Mutations in a minibinder against an actinomycete kinase

The target is a kinase from Actinomycetes, possibly a single domain of it: MLVVSGLPGVGKTAVATEIARRVGGVHLSVDPVEDALLACGLEPGWQLGVAAYEAVASMARANLALGRTVVVDAVNDSEAARGTWGRVAEPVTFVVLTCSDPVEHRRRLEGRWREFTRLLEPTWPMVCDRATSYAPWSGEYVEVDTCGLTVAEVCDRLGMRAPAAQRT

The starting design is an 84-residue minibinder: MKFVVQVNLYKIKKGEKEGFAVLSADSPEELAKEAMKEIEKNGFNIAYIKSKVGGAAELENPTFEEILETLEKYFKEALEKAKQ

The predicted pose of the binder on its target:
């Protein structure tokens, strides 16, 4: 199972989507689940975040049991969040995306559009705050600085080959 | 109906973010009115306004007029881009 991680606006969802397309896998994203739970009238906060992570984990387990490759995207800013995926599968490959140019990072964050109705868009100051509290990675992971790279180039650096052209 | 502009409302108190609303509507007047209702009801002090065609504005302690002017600009830009 692949887990694509990083701050808001670094391109996690775009990269996770392209990885899943290249490997014929299932893409599961935490943010749309959190938005759906909020739309059901659940209160924002820590418990809601845990519920969204566990809901995605449950879907990941079901797809893995069918022999499918699963690609998850989530911020994963704490050890508790990262621990969610370790309870689903062995092995878990953590992919950590960064954007080293703050001008480009801010432009990506502010330029994106997500079809959410309840989940707030983070502002640039909120992302900067989250960067200061983002827990250091202590286990094995693959890191890619996405600044100046296309989604395809990021996937190439991760060793994810594009599907053969005869795919219909 | 897909919306073209979105308003996110925040309250920042003692460096922490409290309470929030994500608002969308079909017109800048309706959206500004709903935003002001939520600001007054919940004491929100930040309005973060995003356009589907790009662009974002963060307004601190906004007035109705400041919100409406920003929304009118973004709705106009989004509708003009949709013609292309």
């Amino acid at each position: 199972m692949l887990v694509v991680s990083g701050l808001p606006g670094v391109g996690k969802t775009a990269v996770a989507t392209e990885i899943a397309r290249r490997v014929g896998g299932v893409h599961l994203s935490v943010d749309p689940v959190e938005d759906a739970l909020l739309a059901c009238g659940l209160e924002p906060g820590w418990q809601l975040g845990v519920a969204a992570y566990e809901a995605v984990a449950s879907m990941a387990r079901a797809n893995l049991a069918l022999g499918r490759t699963v690609v998850v995207d989530a911020v994963n800013d704490s050890e508790a969040a990262r621990g969610t995926w370790g309870r689903v599968a062995e092995p878990v490959t953590f992919v950590v995306l960064t954007c080293s140019d703050p001008v480009e990072h801010r432009r990506r964050l502010e330029g994106r559009w997500r079809e959410f109705t309840r989940l707030l868009e983070p502002t640039w100051p909120m992302v900067c705050d989250r960067a200061t509290s983002y827990a250091p990675w202590s286990g094995e992971y693959v890191e890619v600085d996405t600044c100046g790279l296309t989604v395809a180039e990021v996937c190439d650096r991760l060793g994810m080959r594009a599907p053969a052209a005869q795919r219909t | 109906m897909k919306f073209v502009v979105q308003v996110n409302l925040y309250k920042i108190k003692k460096g922490e973010k409290e309470g929030f609303a994500v608002l969308s509507a079909d017109s800048p007047e309706e959206l500004a009115k709903e935003a002001m209702k939520e600001i007054e009801k919940n004491g929100f002090n930040i309005a973060y306004i995003k356009s589907k065609v790009g662009g974002a504005a963060e307004l601190e302690n906004p007035t109705f007029e400041e919100i409406l002017e920003t929304l009118e600009k973004y709705f106009k830009e989004a509708l003009e881009k949709a013609k292309q």

The site is mainly a target loop running from Arg112 to Thr123, flanked by helical residues that include Glu110 and Met126. It offers charged side chains, exposed backbone groups and nonpolar surface at Trp113, Leu120 and Met126. The binder meets it with four strands and a loop. Residues numbered above 100 always belong to the target, and mutations are always in the binder. All structures and effects on binding are computed, not measured.

Tyr48His changes a residue in the binder's third strand, where the tyrosine lies against target Glu121 and Thr123. The mutant is predicted to bind worse, so the starting design remains the incumbent, the best design so far. There is no reliable pose from which to read new contacts. Histidine's smaller, more polar ring may cover this part of the loop less well.

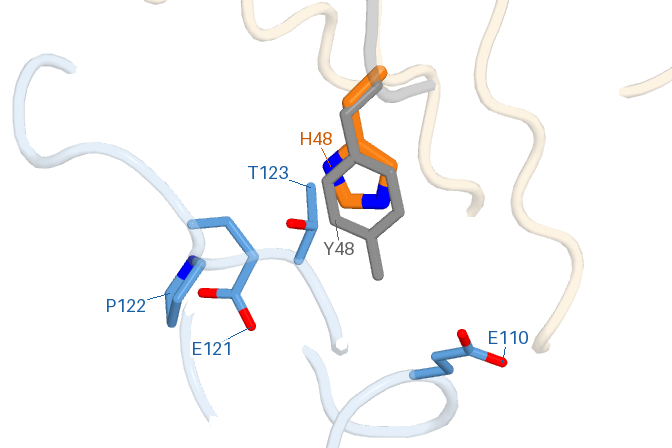
Tyr48His, with the old side chain in gray, the new one in orange and target Glu110, Glu121, Pro122 and Thr123 in blue. Each close-up shows one of several predicted models, with close polar atoms joined by dashes; the text counts only contacts that most of the models share.

Tyr10Ala replaces a first-strand tyrosine that touches Leu120, Thr123 and Met126 and hydrogen-bonds to the Glu121 backbone. The result is a large predicted loss, and the binder cannot be placed with confidence. A methyl group probably falls well short of the surface that the tyrosine spans, and it offers no hydrogen-bonding group.

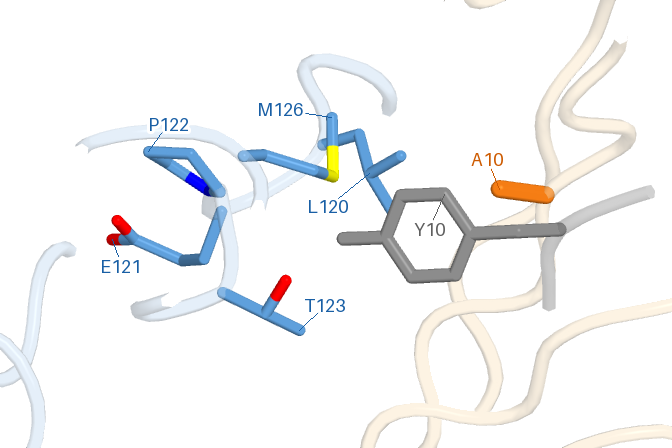
Tyr10Ala beside target Leu120 to Thr123 and Met126.

Phe20Pro alters the second strand, where phenylalanine rests on the target's Pro44 and Leu120. Predicted binding is far worse, and the pose is uncertain. Proline has no amide hydrogen and restricts backbone geometry, so it may distort the strand.

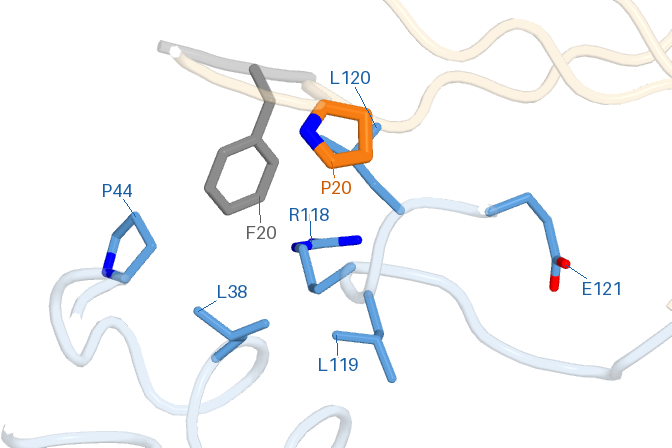
Phe20Pro laid onto the incumbent's pose, with target Leu38, Pro44 and Arg118 to Glu121.

Gln6Ser, Lys17Met, Ala21Gly and Lys50Tyr come together. Gln6 touches Trp113 and hydrogen-bonds to the Phe116 backbone, Lys17 lies against Met126, and Ala21 grazes Leu120. Lys50 contacts Glu110, forms a salt bridge with Glu121 and hydrogen-bonds to the backbone of Leu109 and Arg112, despite the arginine's like charge. The set gives a large predicted loss and no dependable pose. Removing the lysine's polar network is a plausible cause, but the four effects cannot be separated.

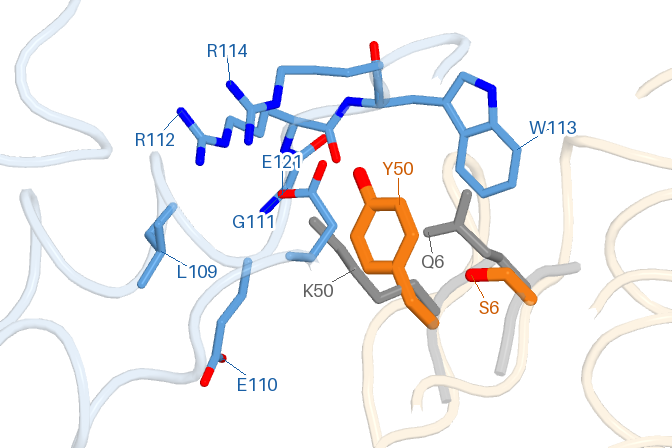
Lys50Tyr and Gln6Ser laid onto the incumbent's pose, with target Leu109 to Arg114 and Glu121.

Phe20Ser puts a small polar side chain in place of the ring that meets target Pro44 and Leu120. This is a predicted gain, and the mutant becomes the incumbent. Ser20 keeps the contact with Leu120 and gives up the one with target Pro44. The ring is evidently dispensable, which supports a backbone explanation for the proline result. A smaller residue may let the target loop settle more comfortably against the strands.

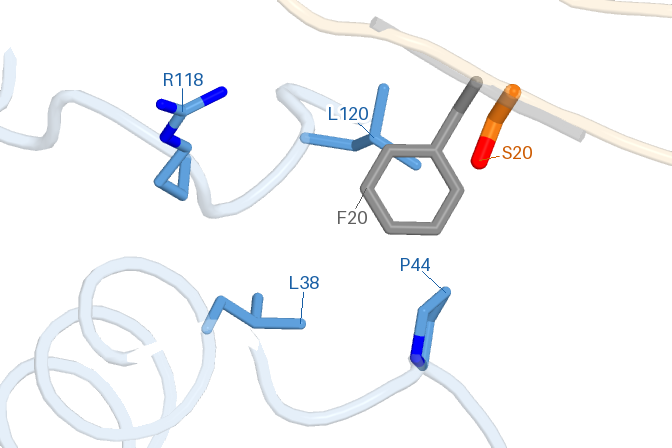
Phe20Ser with target Leu38, Pro44, Arg118 and Leu120.

Lys17Val changes a second-strand lysine that, in this incumbent, only brushes Leu120. Predicted binding is essentially unchanged, and Lys17 stays. The valine makes a similarly faint contact with Met126, suggesting that the position is peripheral.

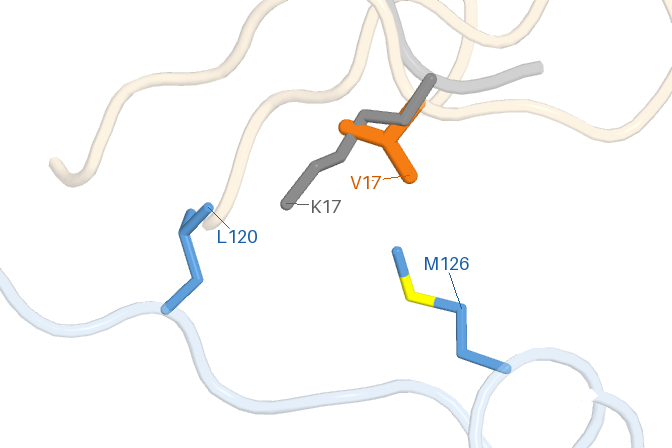
Lys17Val with target Leu120 and Met126.

Ala56Tyr enlarges a fourth-strand residue that sits against Glu110. The mutant is predicted to bind worse and is set aside. Tyr56 keeps that contact and adds a hydrogen bond to Glu110, but packing is lost between binder Tyr48 and Glu121, binder Lys50 and Glu110, and binder Glu58 and Thr123. The bulky ring probably shifts the neighboring interface at a cost that the new bond does not repay.

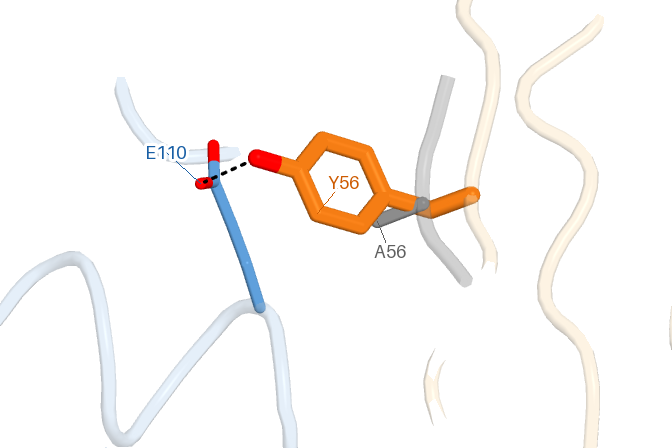
Ala56Tyr beside target Glu110.

Tyr48Met substitutes a flexible chain for the ring that now lies along Glu121, Pro122 and Thr123. A large predicted loss follows, with no trustworthy placement of the binder. Hydrophobic character alone seems insufficient here. Together with the histidine result, this suggests a need for a broad, flat side chain.

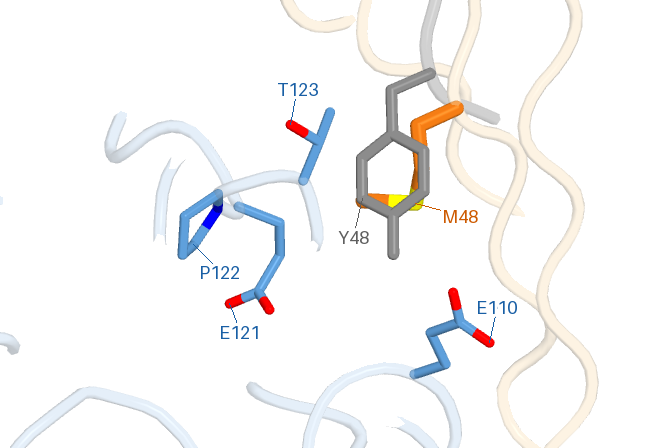
Tyr48Met with target Glu110 and Glu121 to Thr123.

Asn8Tyr replaces a first-strand asparagine that contacts Leu120 and Glu121 and hydrogen-bonds to the Glu121 backbone. The mutant is predicted to bind far better and takes over as the incumbent. Tyr8 touches the same two residues without the hydrogen bond. Elsewhere, binder Val22 loses contact with Arg118, and binder Lys50 loses a hydrogen bond to the Glu110 backbone. The ring may bury more of Leu120, but the contacts alone do not explain so large a gain.

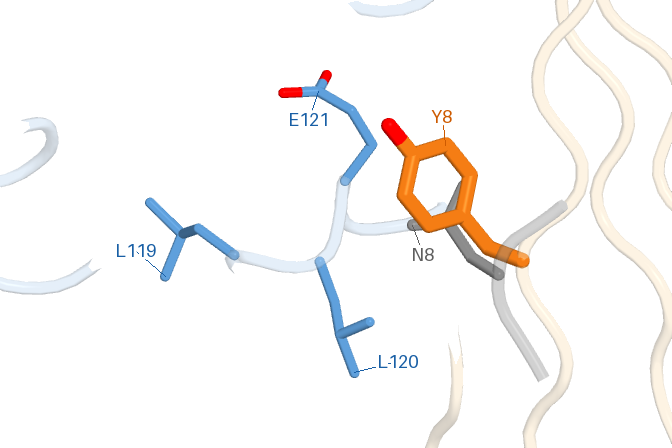
Asn8Tyr with target Leu119, Leu120 and Glu121.

Val4Phe, Tyr8Arg, Lys50Arg and Lys52Val are combined in one mutant. In the binder's loops, Val4 skims Trp113 and Lys52 rests against it. Tyr8 covers Leu120 and Glu121, while Lys50 holds its salt bridge to Glu121 and its bonds to the Leu109 and Arg112 backbone. The predicted loss is large, and the pose is too uncertain to interpret. Arginine may fit the lysine's niche poorly or be a weak substitute for the ring at position 8, though no single mutation can be blamed.

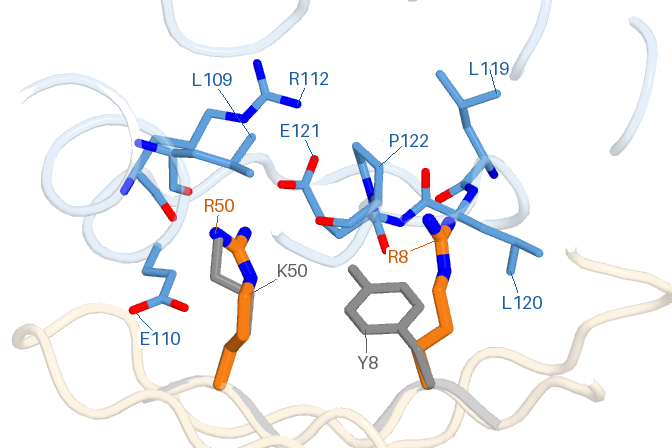
Lys50Arg and Tyr8Arg laid onto the incumbent's pose, with target Leu109, Glu110, Arg112 and Leu119 to Pro122.

Phe3His, Tyr48Phe, Gly54Lys and Glu58Asn also arrive as a group. Phe3 lightly touches Trp113, and Tyr48 lies on Glu121 and Thr123. In the fourth strand, Gly54 grazes Glu110 and Gly111, and Glu58 meets Thr123 and Pro125. This mutant is predicted to bind far worse. His3 only brushes Trp113 and Thr117, Phe48 lies along Glu121 to Thr123, Lys54 finds no consistent partner, and Asn58 keeps just Thr123. These modest contact changes leave the size of the loss unexplained. The missing hydroxyl at position 48 or the shift toward positive charge could contribute, but neither is tested alone.

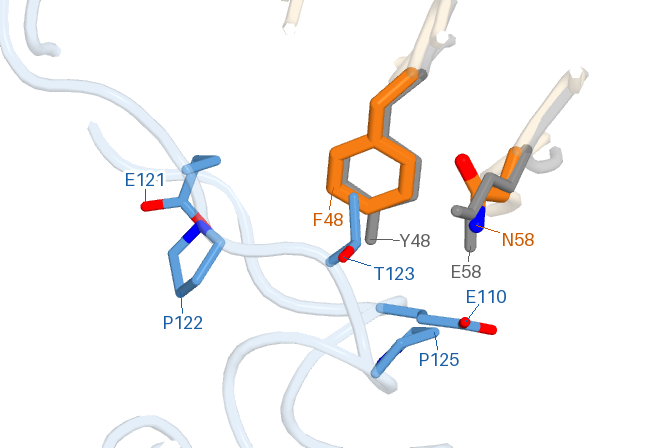
Tyr48Phe and Glu58Asn with target Glu110, Glu121 to Thr123 and Pro125.

Tyr48Gly removes the side chain that covers Glu121 and Thr123. The outcome is a large predicted loss, without a well-defined pose. Glycine likely leaves a gap at the interface and may also loosen the third strand.

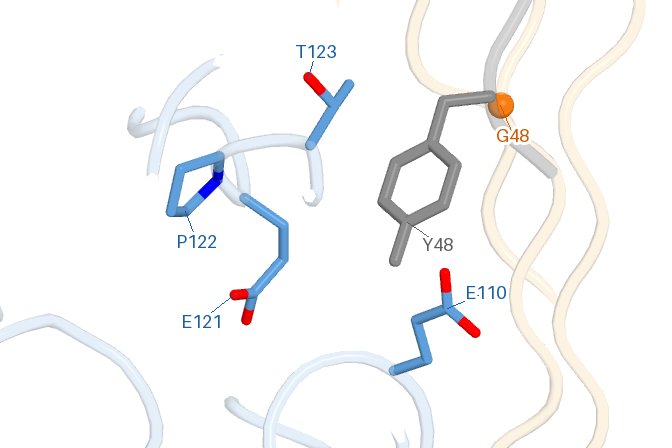
Tyr48Gly with target Glu110 and Glu121 to Thr123.

Tyr10Val acts on the tyrosine that now touches Leu120 and Met126 and still bonds to the Glu121 backbone. Binding is predicted to be far worse, and new contacts cannot be assigned reliably. Valine generally suits strands, so its short reach and lack of a hydroxyl are likelier causes than a disturbed backbone.

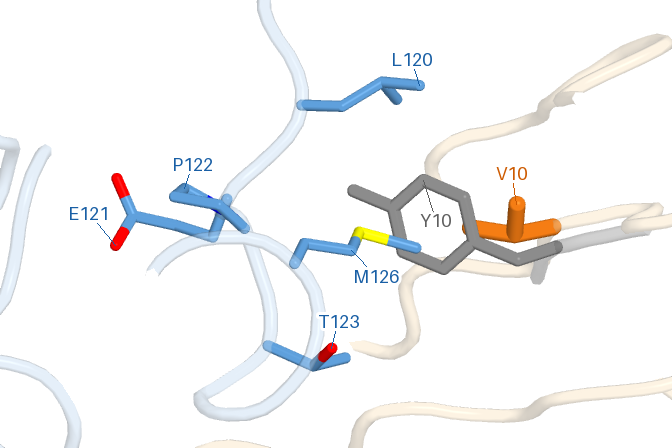
Tyr10Val laid onto the incumbent's pose, with target Leu120 to Thr123 and Met126.

Tyr10Thr places a short hydroxyl-bearing residue where the same tyrosine meets Leu120, Met126 and the Glu121 backbone. It too brings a large predicted loss and an unresolved pose. A hydroxyl so close to the binder's backbone apparently cannot stand in for one at the end of a ring. The alanine, valine and threonine results all point to a need for tyrosine's length and surface.

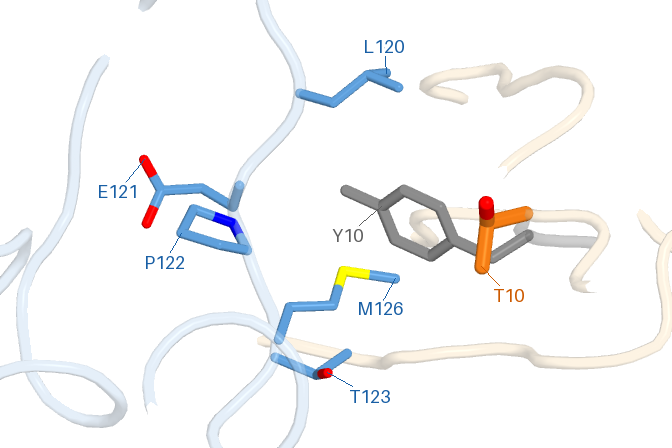
Tyr10Thr laid onto the incumbent's pose, with target Leu120 to Thr123 and Met126.

Tyr48Pro exchanges the ring over Glu121 and Thr123 for proline. The mutant is predicted to bind far worse, so the Asn8Tyr design remains the incumbent. No convincing pose emerges. Loss of the broad ring probably matters, as with methionine and glycine, and proline may disrupt the strand as well.

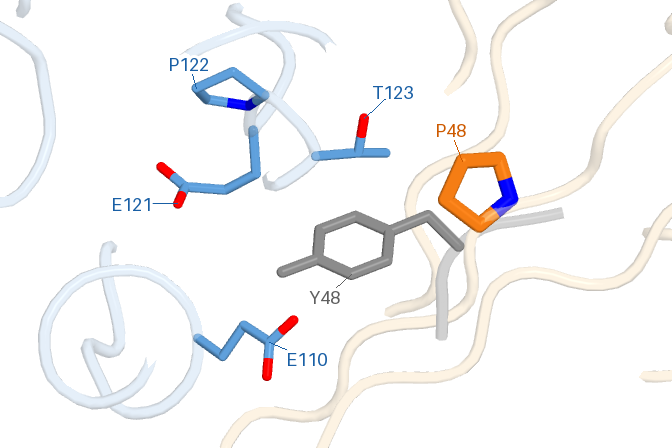
Tyr48Pro with target Glu110 and Glu121 to Thr123.

Phe3Tyr, Tyr8Asn, Val22Lys and Leu23Met are made together. Phe3 grazes Trp113, and Tyr8 lies against Leu120 and Glu121. In the second strand, Val22 has no persistent target contact and Leu23 just reaches Phe116 and Thr117. The combination gives a predicted gain, and all four mutations pass into the incumbent. Lys22 hydrogen-bonds to the backbone of Phe116 and Leu119 and runs along Arg118, Leu119 and Leu120. Asn8 restores the bond to the Glu121 backbone, Tyr3 stays marginal, and Met23 makes no lasting contact. Binder Lys50 regains its bond to the Glu110 backbone, while binder Glu58 loses Pro125.

Lysine is an attractive explanation, since its long chain can lie on nonpolar surface while its amino group reaches backbone carbonyls, but no mutant isolates it. The gain also comes with the reversal of Asn8Tyr, which was strongly favored on its own. Either the other mutations outweigh that reversal, or the preference at position 8 depends on its neighbors.

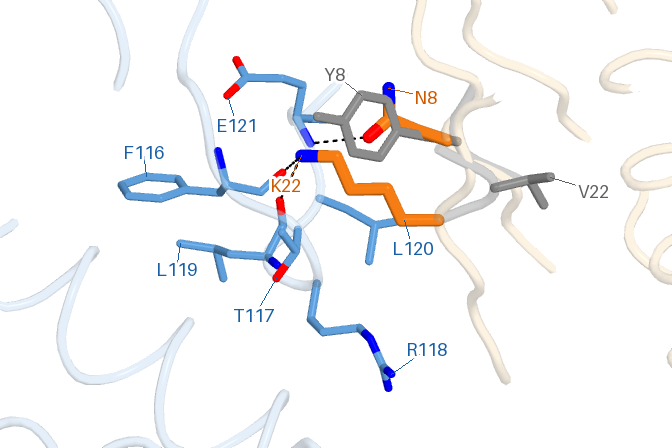
Val22Lys and Tyr8Asn, with the previous binder laid onto the new pose beside target Phe116 to Glu121.

Tyr3Phe takes the hydroxyl off a loop residue in faint contact with Trp113. There is no appreciable predicted change, and the incumbent keeps Tyr3. Phe3 touches Trp113 just as lightly, so this position probably contributed little to the preceding gain.

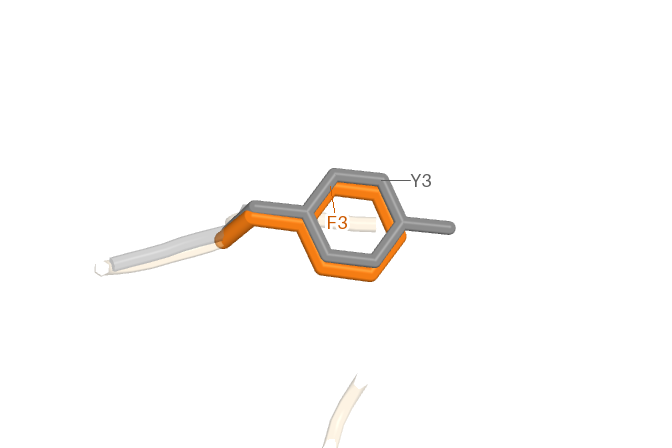
Tyr3Phe, with no target residue close enough to be drawn.

The best design overall carries Phe3Tyr, Phe20Ser, Val22Lys and Leu23Met, with position 8 back at its original asparagine. It is predicted to bind far better than the start, and its interface is modelled with confidence.

Its sequence is: MKYVVQVNLYKIKKGEKEGSAKMSADSPEELAKEAMKEIEKNGFNIAYIKSKVGGAAELENPTFEEILETLEKYFKEALEKAKQ

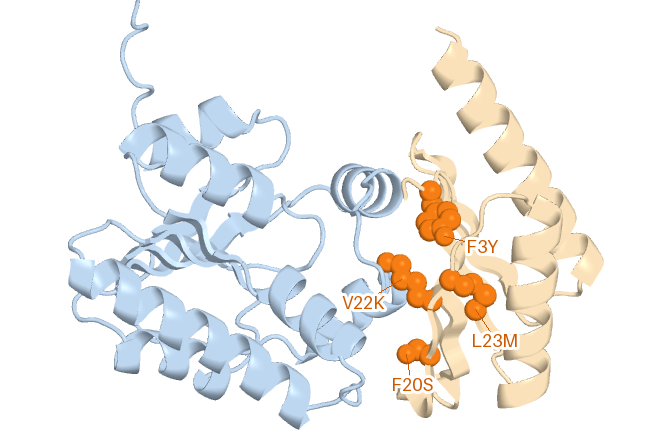
The whole final complex, with the target in pale blue, the binder in pale orange and side chains that differ from the start as orange spheres.

The predictions favor a binder that covers the target from Leu120 to Met126 with broad rings and supplies hydrogen bonds to the loop's backbone. The clearest requirements are binder Tyr10, which spans Leu120 and Met126 and bonds to the Glu121 backbone, and binder Tyr48, which lies along Glu121 to Thr123. Every single substitution tried at either position is a predicted loss.

The favored design also uses two long, positively charged donors. Binder Lys50 pairs with Glu121 and reaches the backbone of Leu109, Glu110 and Arg112, and binder Lys22 reaches that of Phe116 and Leu119, although both are changed only in groups. Binder Gln6 and Lys52 add packing against Trp113, with Lys52 also forming a salt bridge to Glu115. Position 8 accepts asparagine or tyrosine, with tyrosine far ahead in the only direct comparison and untested alongside Lys22. Small residues are preferred at binder positions 20 and 56, serine and alanine respectively, while positions 3 and 17 tolerate the single swaps tried. The predictions argue against shrinking Tyr10 or Tyr48, putting proline in the contacting strands, and adding bulk opposite Glu110 that wins one hydrogen bond at the expense of neighboring contacts.